The target is flavodoxin from Histomonas meleagridis.

Target sequence: MIFLITSLMRISSLEGKKVLVAFYTKTGTTKQVADIIKENIDGDIFQIQTLTPYPDDHDMLIGQVKKELKNENFPEIVSKGDIANYGVIFVGSPCWWSRLSCPVATFLKSSNFSGKIIIPFVTHGGSGIAFTVNDIKKYAPGAKVLGGAAFGDKRWVRQFQRSEVEHWLNGINL

Starting nanobody (VHH) binder, numbered sequentially rather than by an antibody scheme: EVQLVESGGGLVQAGGSLRLSCVASGIDLDSEQLAWYRQPPGNERDWVATINDFGTGYADSVKGRFTVSRDNAKNTLYLQMNSLEPEDTATYYCWDINRRIWGQGTLVTVSS

The predicted pose of the binder on its target:
Amino acid sequence: MIFLITSLMRISSLEGKKVLVAFYTKTGTTKQVADIIKENIDGDIFQIQTLTPYPDDHDMLIGQVKKELKNENFPEIVSKGDIANYGVIFVGSPCWWSRLSCPVATFLKSSNFSGKIIIPFVTHGGSGIAFTVNDIKKYAPGAKVLGGAAFGDKRWVRQFQRSEVEHWLNGINL
Amino acid sequence: EVQLVESGGGLVQAGGSLRLSCVASGIDLDSEQLAWYRQPPGNERDWVATINDFGTGYADSVKGRFTVSRDNAKNTLYLQMNSLEPEDTATYYCWDINRRIWGQGTLVTVSS
Repeated sequence: MIFLITSLMRISSLEGKKVLVAFYTKTGTTKQVADIIKENIDGDIFQIQTLTPYPDDHDMLIGQVKKELKNENFPEIVSKGDIANYGVIFVGSPCWWSRLSCPVATFLKSSNFSGKIIIPFVTHGGSGIAFTVNDIKKYAPGAKVLGGAAFGDKRWVRQFQRSEVEHWLNGINL
Repeated sequence: EVQLVESGGGLVQAGGSLRLSCVASGIDLDSEQLAWYRQPPGNERDWVATINDFGTGYADSVKGRFTVSRDNAKNTLYLQMNSLEPEDTATYYCWDINRRIWGQGTLVTVSS
């Protein structure tokens, strides 16, 4: 009884929909969350990659990202992927300057997300989820964007636990 | 050395208002990414509000009641807290996100 009810509710939320987990990561933390999501759902995974890598130096990174945000001059990505056949898309991003990372902004602007459900997940070093959901709504007009979740990276008070991601997934209500 | 010092906490009745200050030394707050966090007794630090060059953001639990601002001439970050509730009782911290520097905290107690 309990197992069947739980399975129907979770499967029912995603039933009849093809699911994509699309994400960008600089240091691997957002990938860790994406991999946990993939382990817990039946879906495809797509890693967003910039044509030119961001610098590894922290001060150079935060400076470059600030300029990109101020000028709205977002980086090119290697591939926009193919989102057409997916009804539900998990969109994963590090949170830079309290905003959606610029590569994910490019990804969203590169395709039509109207009528799709977007489930955000964000990794952060102290900003929380911040403005990222509003950014996704801005760059994916016509999509149903859920409230999402934020997971602390190793530079926050403590790095997220796998169980936090799994708990969040079990609570998703489309 | 960069230091952030919070002040303005205290005991206040539910429905009341309080303004917290965070004075910075060793950096200019202009162009920084700054946040307020709070730690309720026996709990983890929760995000409250963020301010940077691109705007402000608020946790759902404080939206419409709290306002974050800064005065660059005084090198001070503020949190205006209105319509306070007992659930707002916490130690409030300012946080420089990019530099990873916490203030010492200021206690806010909201009585019923």

All structures and outcomes here are computed, so statements about binding describe predicted interface quality and rest on no experiment.

Problem: The first mutant is S31L+Q33E+N52S. In the binder's CDR1, the S31 backbone hydrogen-bonds to target K66, while Q33 lies against target W97 and hydrogen-bonds to S98. In CDR2, N52 bonds to the target's W97 backbone. How does the mutant compare with the start?

Solution: The predicted effect is positive, and this becomes the parent sequence. E33 keeps the glutamine's bonds, S52 bonds to both target W97 and S98, and L31 only grazes K66 and W97. Binder F54 gains a backbone hydrogen bond to target R99. The richer polar network may explain the gain, but no single replacement can be credited.

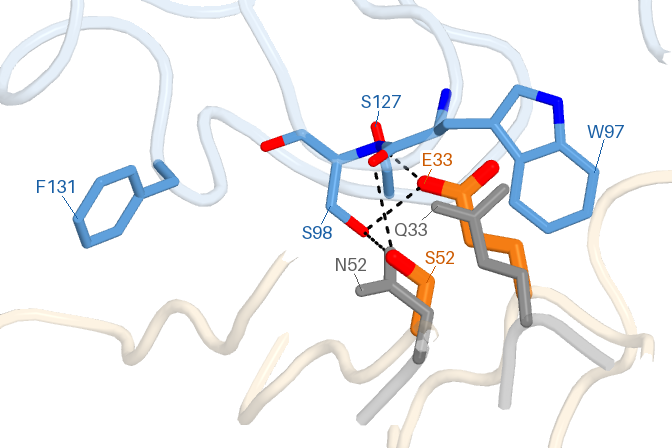
Q33E+N52S beside target W97, S98, S127 and F131, with old side chains gray, new ones orange and target residues blue. Dashes in these pictures mark polar contacts in a single prediction; some don't hold up in repeat predictions, and the text doesn't count them.

Problem: G55 in CDR2 makes only faint contact with target S98. What does G55N do?

Solution: Predicted affinity decreases, so the parent sequence stays. N55 reaches target F131, but the pose shifts: binder W47 loses its hold on target S127, and binder Y37 trades packing against G126 for a hydrogen bond to W156. A side chain here probably cannot fit without moving the binder.

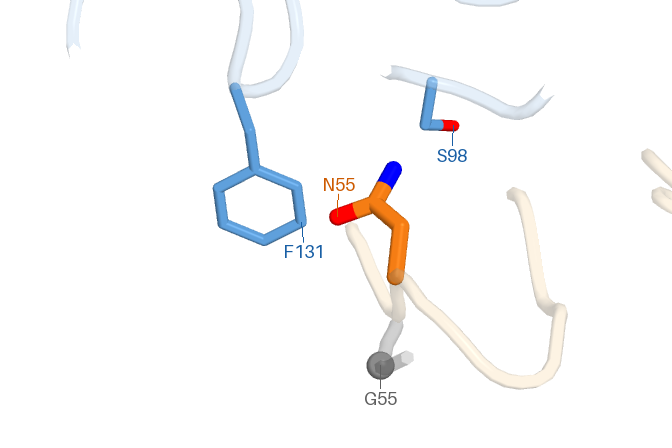
G55N with target S98 and F131, the old binder laid onto the new pose.

Problem: N98 in CDR3 rests against target I62, in a helix. How does N98L fare?

Solution: It is disfavored by the calculation and dropped. Leucine contacts target I62 and W97 and makes a backbone hydrogen bond to H58. However, binder S52 loses its bond to target W97 and binder R100 leaves target W156, which may outweigh the local gain.

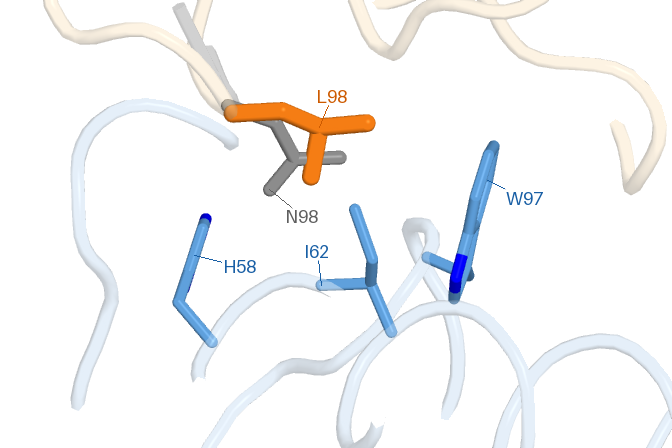
N98L with target H58, I62 and W97.

Problem: T56 in CDR2 just brushes target F131. What follows from T56M?

Solution: The mutant is superior by the score, and M56 joins the parent sequence. Methionine only skims target A130 and F131. A flexible nonpolar chain may suit this hydrophobic edge, though such light contacts do not really explain the gain.

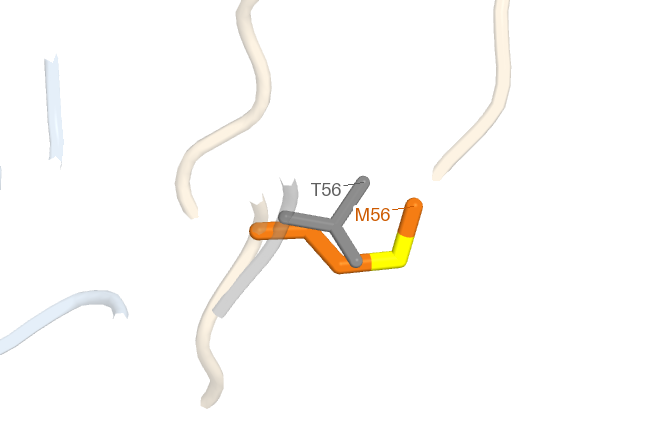
T56M, with no target residue near enough to draw.

Problem: F54 in CDR2 sits among target K66, L69, K70, W97 and R99, with a backbone hydrogen bond to R99. What is the effect of F54Q?

Solution: The predicted effect is strongly negative, and F54 stays. Glutamine touches target L69 and R99 and hydrogen-bonds to R99, but gives up K66, K70 and W97. Binder S52 also loses its bond to W97. This pocket, lined partly by the aliphatic stems of basic residues, appears to need a broad nonpolar surface.

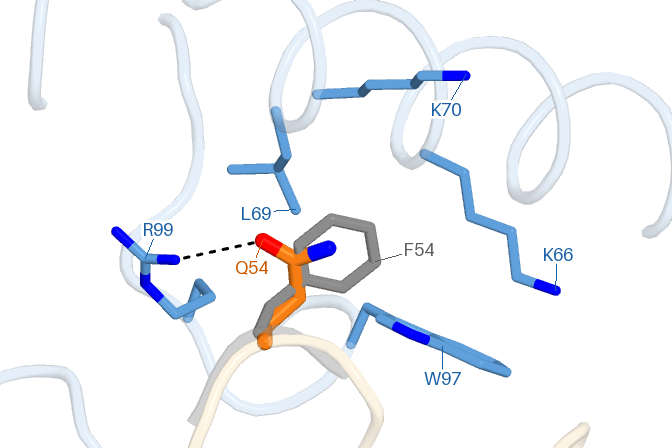
F54Q with target K66, L69, K70, W97 and R99.

Problem: G57 in CDR2 lies just within reach of target A130. How does G57A compare?

Solution: It is inferior by the score and is not kept. The methyl group meets target A130 and binder D53 gains a salt bridge to target K66, but binder W47 loses target I129 and A130, and S52 its bond to W97. Alanine seems to crowd the framework tryptophan away from the target loop.

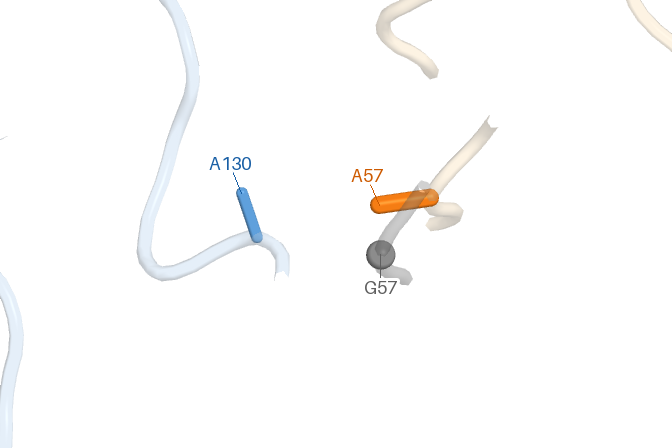
G57A with target A130.

Problem: D53 in CDR2 has no lasting target contact in the parent sequence. What happens with D53F?

Solution: Predicted affinity decreases, and D53 is retained. Phenylalanine finds no steady partner either, so the contacts leave this unexplained. Exposing a hydrophobic ring to solvent is one possible cost.

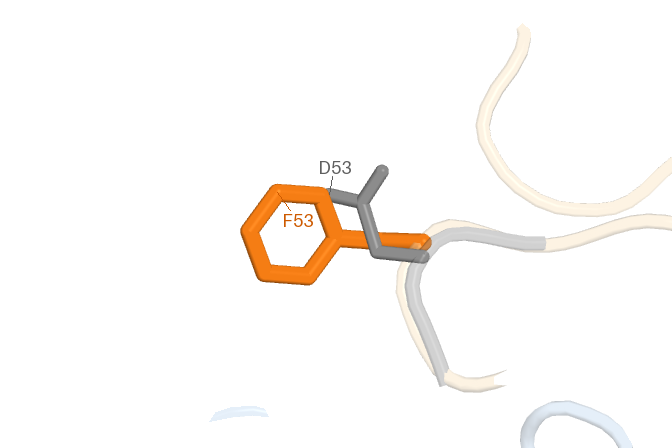
D53F, with no target residue near enough to draw.

Problem: T50 in CDR2 lies against target S127 and hydrogen-bonds to its backbone. What does T50I bring?

Solution: The predicted effect is negative, so T50 stays. Isoleucine still touches S127 but has no hydroxyl for the bond. Binder W47 loses target I129 and A130, and S52 its bond to W97, although binder D53 pairs with target K66. A small polar side chain probably suits this exposed backbone better.

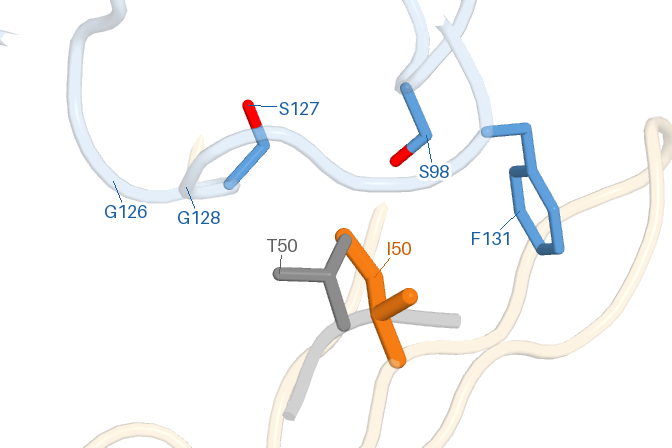
T50I with target S98, G126, S127, G128 and F131.

Problem: I97 in CDR3 leans on target G126 and S127. How does I97V fare?

Solution: It is favored by the calculation, and V97 enters the parent sequence. Valine keeps the G126 contact and releases S127. No new contact accounts for the gain, but the shorter branched chain may fit more comfortably against this glycine-rich loop.

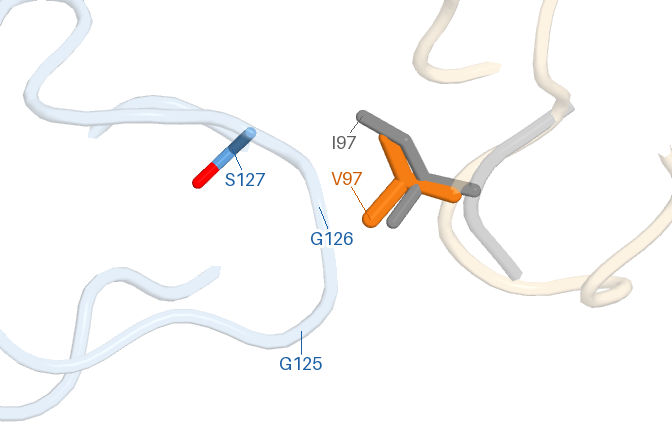
I97V with target G125, G126 and S127.

Problem: With V97 in place, binder F54 still contacts target K66, L69, K70, W97 and R99. What does F54Q do in this background?

Solution: Predicted affinity decreases sharply, and the parent sequence stands. Glutamine now touches target W97 and R99 and bonds to R99, but loses the helix residues K66, L69 and K70. Binder D53 gains a hydrogen bond to target W97, while binder N98 loses its bond to H58. Again, polar bonds seem a poor substitute for the ring's packing.

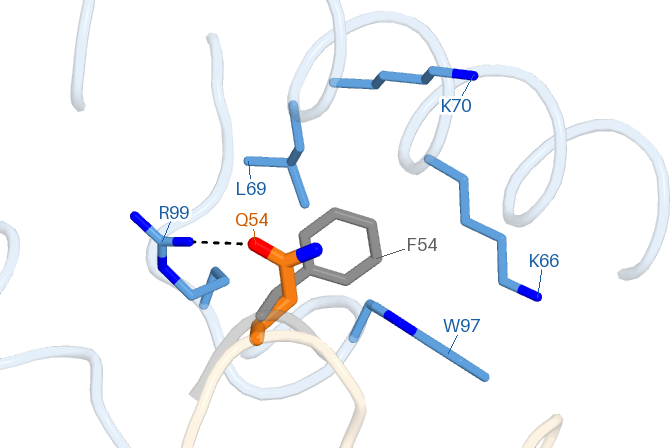
F54Q with target K66, L69, K70, W97 and R99.

Problem: Binder G57 still only grazes target A130. What is the result of G57A now that the parent sequence carries V97?

Solution: The mutant is far inferior by the score and is discarded. Alanine settles against A130 and binder D53 pairs with target K66, but binder W47 loses target I129 and binder S52 its bond to S98. Both G57A mutants part W47 from I129, suggesting that glycine leaves room for that contact.

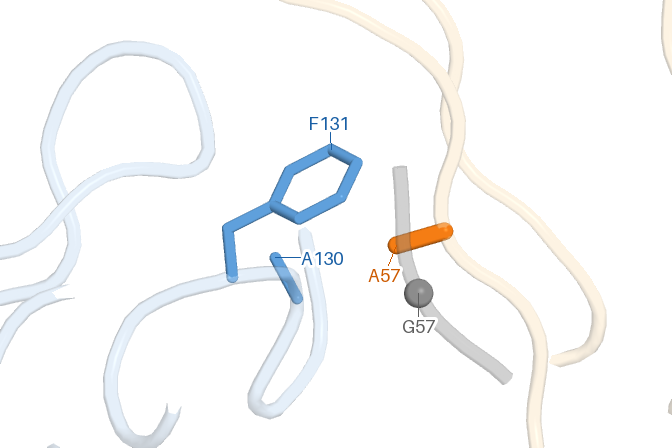
G57A with target A130 and F131.

Problem: S52 in CDR2 hydrogen-bonds to target S98. How does S52A compare?

Solution: The calculation disfavors it, so S52 remains. Alanine touches target W97 but cannot make the bond to S98, and binder F54 loses contact with W97. The hydroxyl probably both anchors CDR2 and helps position the nearby ring.

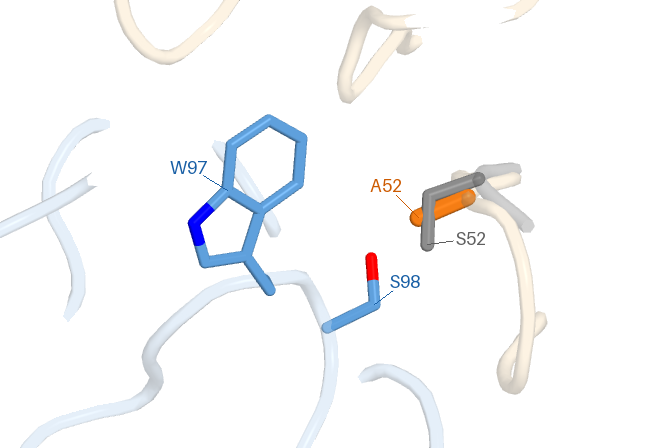
S52A with target W97 and S98.

Problem: V97 in CDR3 rests on target G126. What is the effect of V97A?

Solution: The predicted effect is negative by a wide margin, and V97 stays. Alanine only brushes target H58 and S127, and a new contact between binder Y37 and target V157 does not compensate. Since valine also outranks isoleucine, an intermediate size appears to fit best.

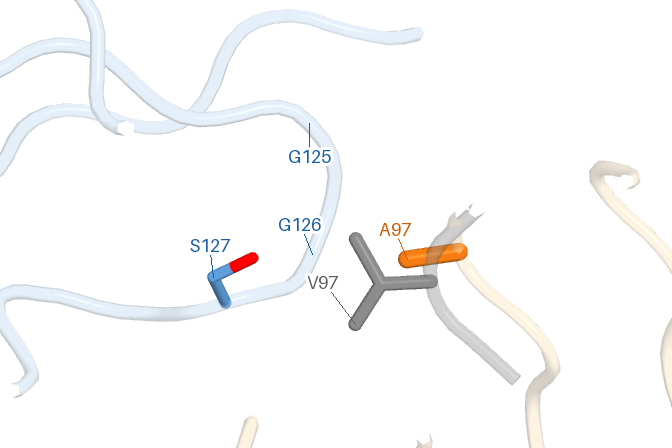
V97A with target G125, G126 and S127.

Problem: Binder F54 fills the pocket of target K66, L69, K70, W97 and R99, M56 skims target A130 and F131, and R100 in CDR3 lies against target W156. What does F54L+M56L+R100Y do?

Solution: It is strongly disfavored by the calculation, and none of the replacements is kept. L54 retains the backbone bond to R99 but no longer packs against K66 or R99. L56 grazes only F131, Y100 contacts target H58 instead of W156, and binder D53 pairs with K66. A less well filled pocket is a plausible cause, but the three effects cannot be separated.

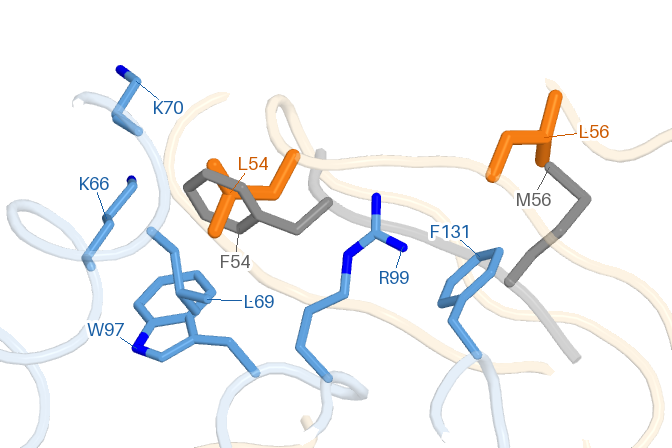
F54L+M56L with target K66, L69, K70, W97, R99 and F131.

Problem: Binder F54 spans target K66, L69, K70, W97 and R99, and its backbone bonds to R99. How does F54W fare?

Solution: Predicted affinity decreases greatly, leaving the parent sequence unchanged. Tryptophan keeps most of these neighbors but loses K66 and the backbone bond. The larger ring is probably too bulky to sit as phenylalanine does.

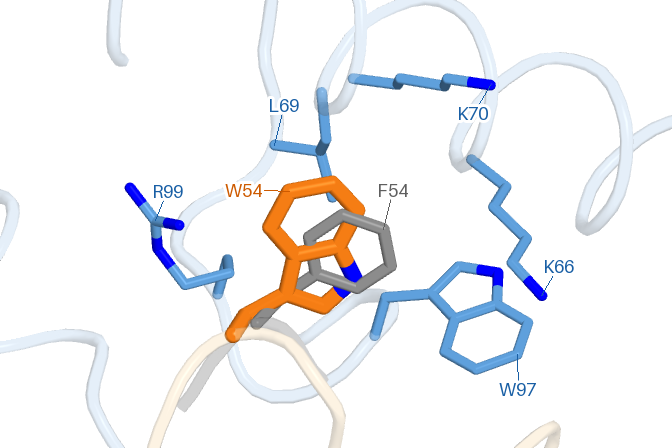
F54W with target K66, L69, K70, W97 and R99.

Problem: Binder F54 has the same contacts, from the target's K66, L69 and K70 to its W97 and R99. What follows from F54Y?

Solution: The mutant is inferior by the score, though less so than F54Q or F54W, and F54 stays. Tyrosine preserves the backbone bond and every neighbor except K70. Its ring seems to have a suitable shape, with the added hydroxyl less easily accommodated.

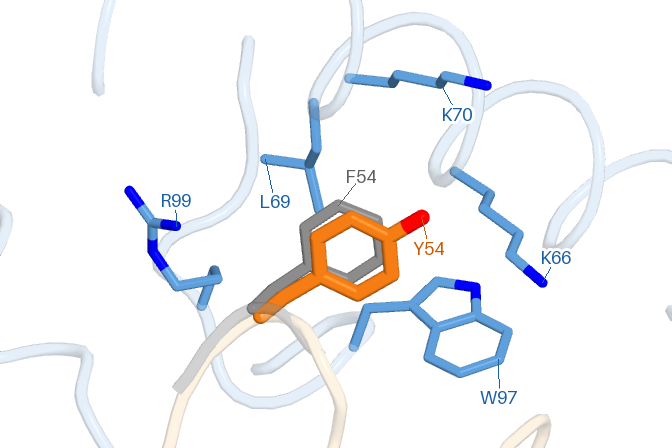
F54Y with target K66, L69, K70, W97 and R99.

Problem: E33 in CDR1 touches target W97 and S98 and hydrogen-bonds to the backbone and side chain of S98. What does E33Y bring?

Solution: Predicted affinity increases, and Y33 joins the parent sequence. Tyrosine bonds to the backbones of target W97 and S98, lies against both and reaches S127. Binder E32 gains a salt bridge to target K66, and both E32 and S52 now pack against W97, although binder V97 loses target G126. The likely advantage is a ring that spans two target loops while still offering hydrogen bonds.

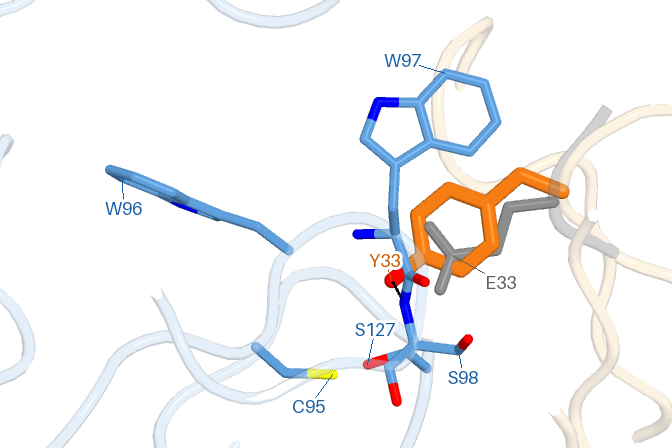
E33Y with target C95, W96, W97, S98 and S127.

Problem: Binder T50 now touches target S127 and A130 and hydrogen-bonds to the S127 backbone. What is the effect of T50S?

Solution: It is heavily disfavored by the calculation, and T50 is kept. Serine preserves the bond and the S127 contact but loses A130. New contacts from binder Y33, Y37 and E44 to target S127, V157 and R158, respectively, do not offset this. Taken with T50I, the result suggests that both threonine's methyl and its hydroxyl matter, though the contacts hardly explain so large a drop.

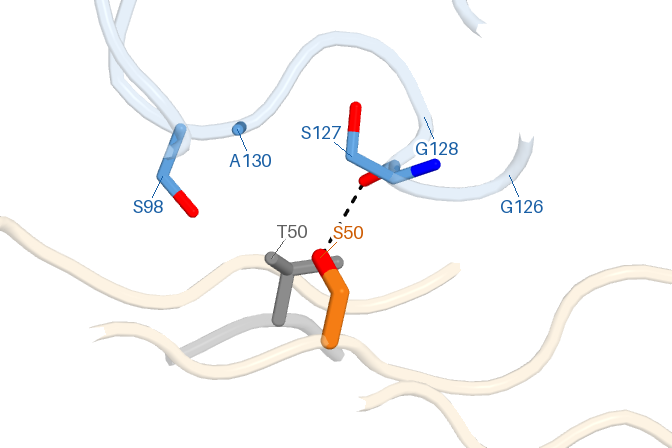
T50S with target S98, G126, S127, G128 and A130.

The best design overall is S31L+Q33Y+N52S+T56M+I97V. It is far superior to the start by the score, and its interface is predicted with confidence.

Final sequence: EVQLVESGGGLVQAGGSLRLSCVASGIDLDLEYLAWYRQPPGNERDWVATISDFGMGYADSVKGRFTVSRDNAKNTLYLQMNSLEPEDTATYYCWDVNRRIWGQGTLVTVSS

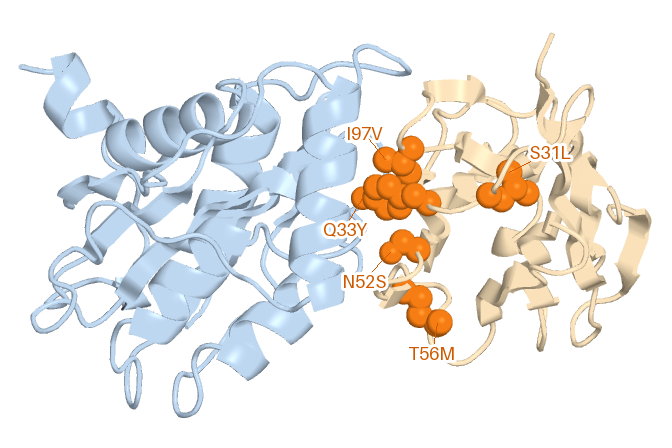
The final complex, with the target pale blue, the binder pale orange and side chains that differ from the start as orange spheres.

The predictions favor a binder that grips two target loops, W97 to R99 and G125 to A130, through backbone hydrogen bonds and closely fitted packing. At the first loop, they favor binder F54 in the pocket shared with the K66 to K70 helix, a small hydroxyl at binder position 52, and a tyrosine at 33 that also reaches the second loop. There they favor threonine at 50 and valine at 97, with methionine at 56 on the edge. Binder Y37, W47 and W95 also line this loop in the model but were never replaced. Around the rim, binder E32, N98 and R100 meet target K66, I62 and W156, respectively.

The predictions disfavor adding side chains at binder G55 and G57, making position 54 more polar or bulkier, shrinking 97 to alanine, and moving from T50 to either serine or isoleucine. They also disfavor the hydrophobic replacements tried at 53 and 98. A new local contact, even a salt bridge, often fails to raise predicted affinity when the existing hold on the two loops is loosened.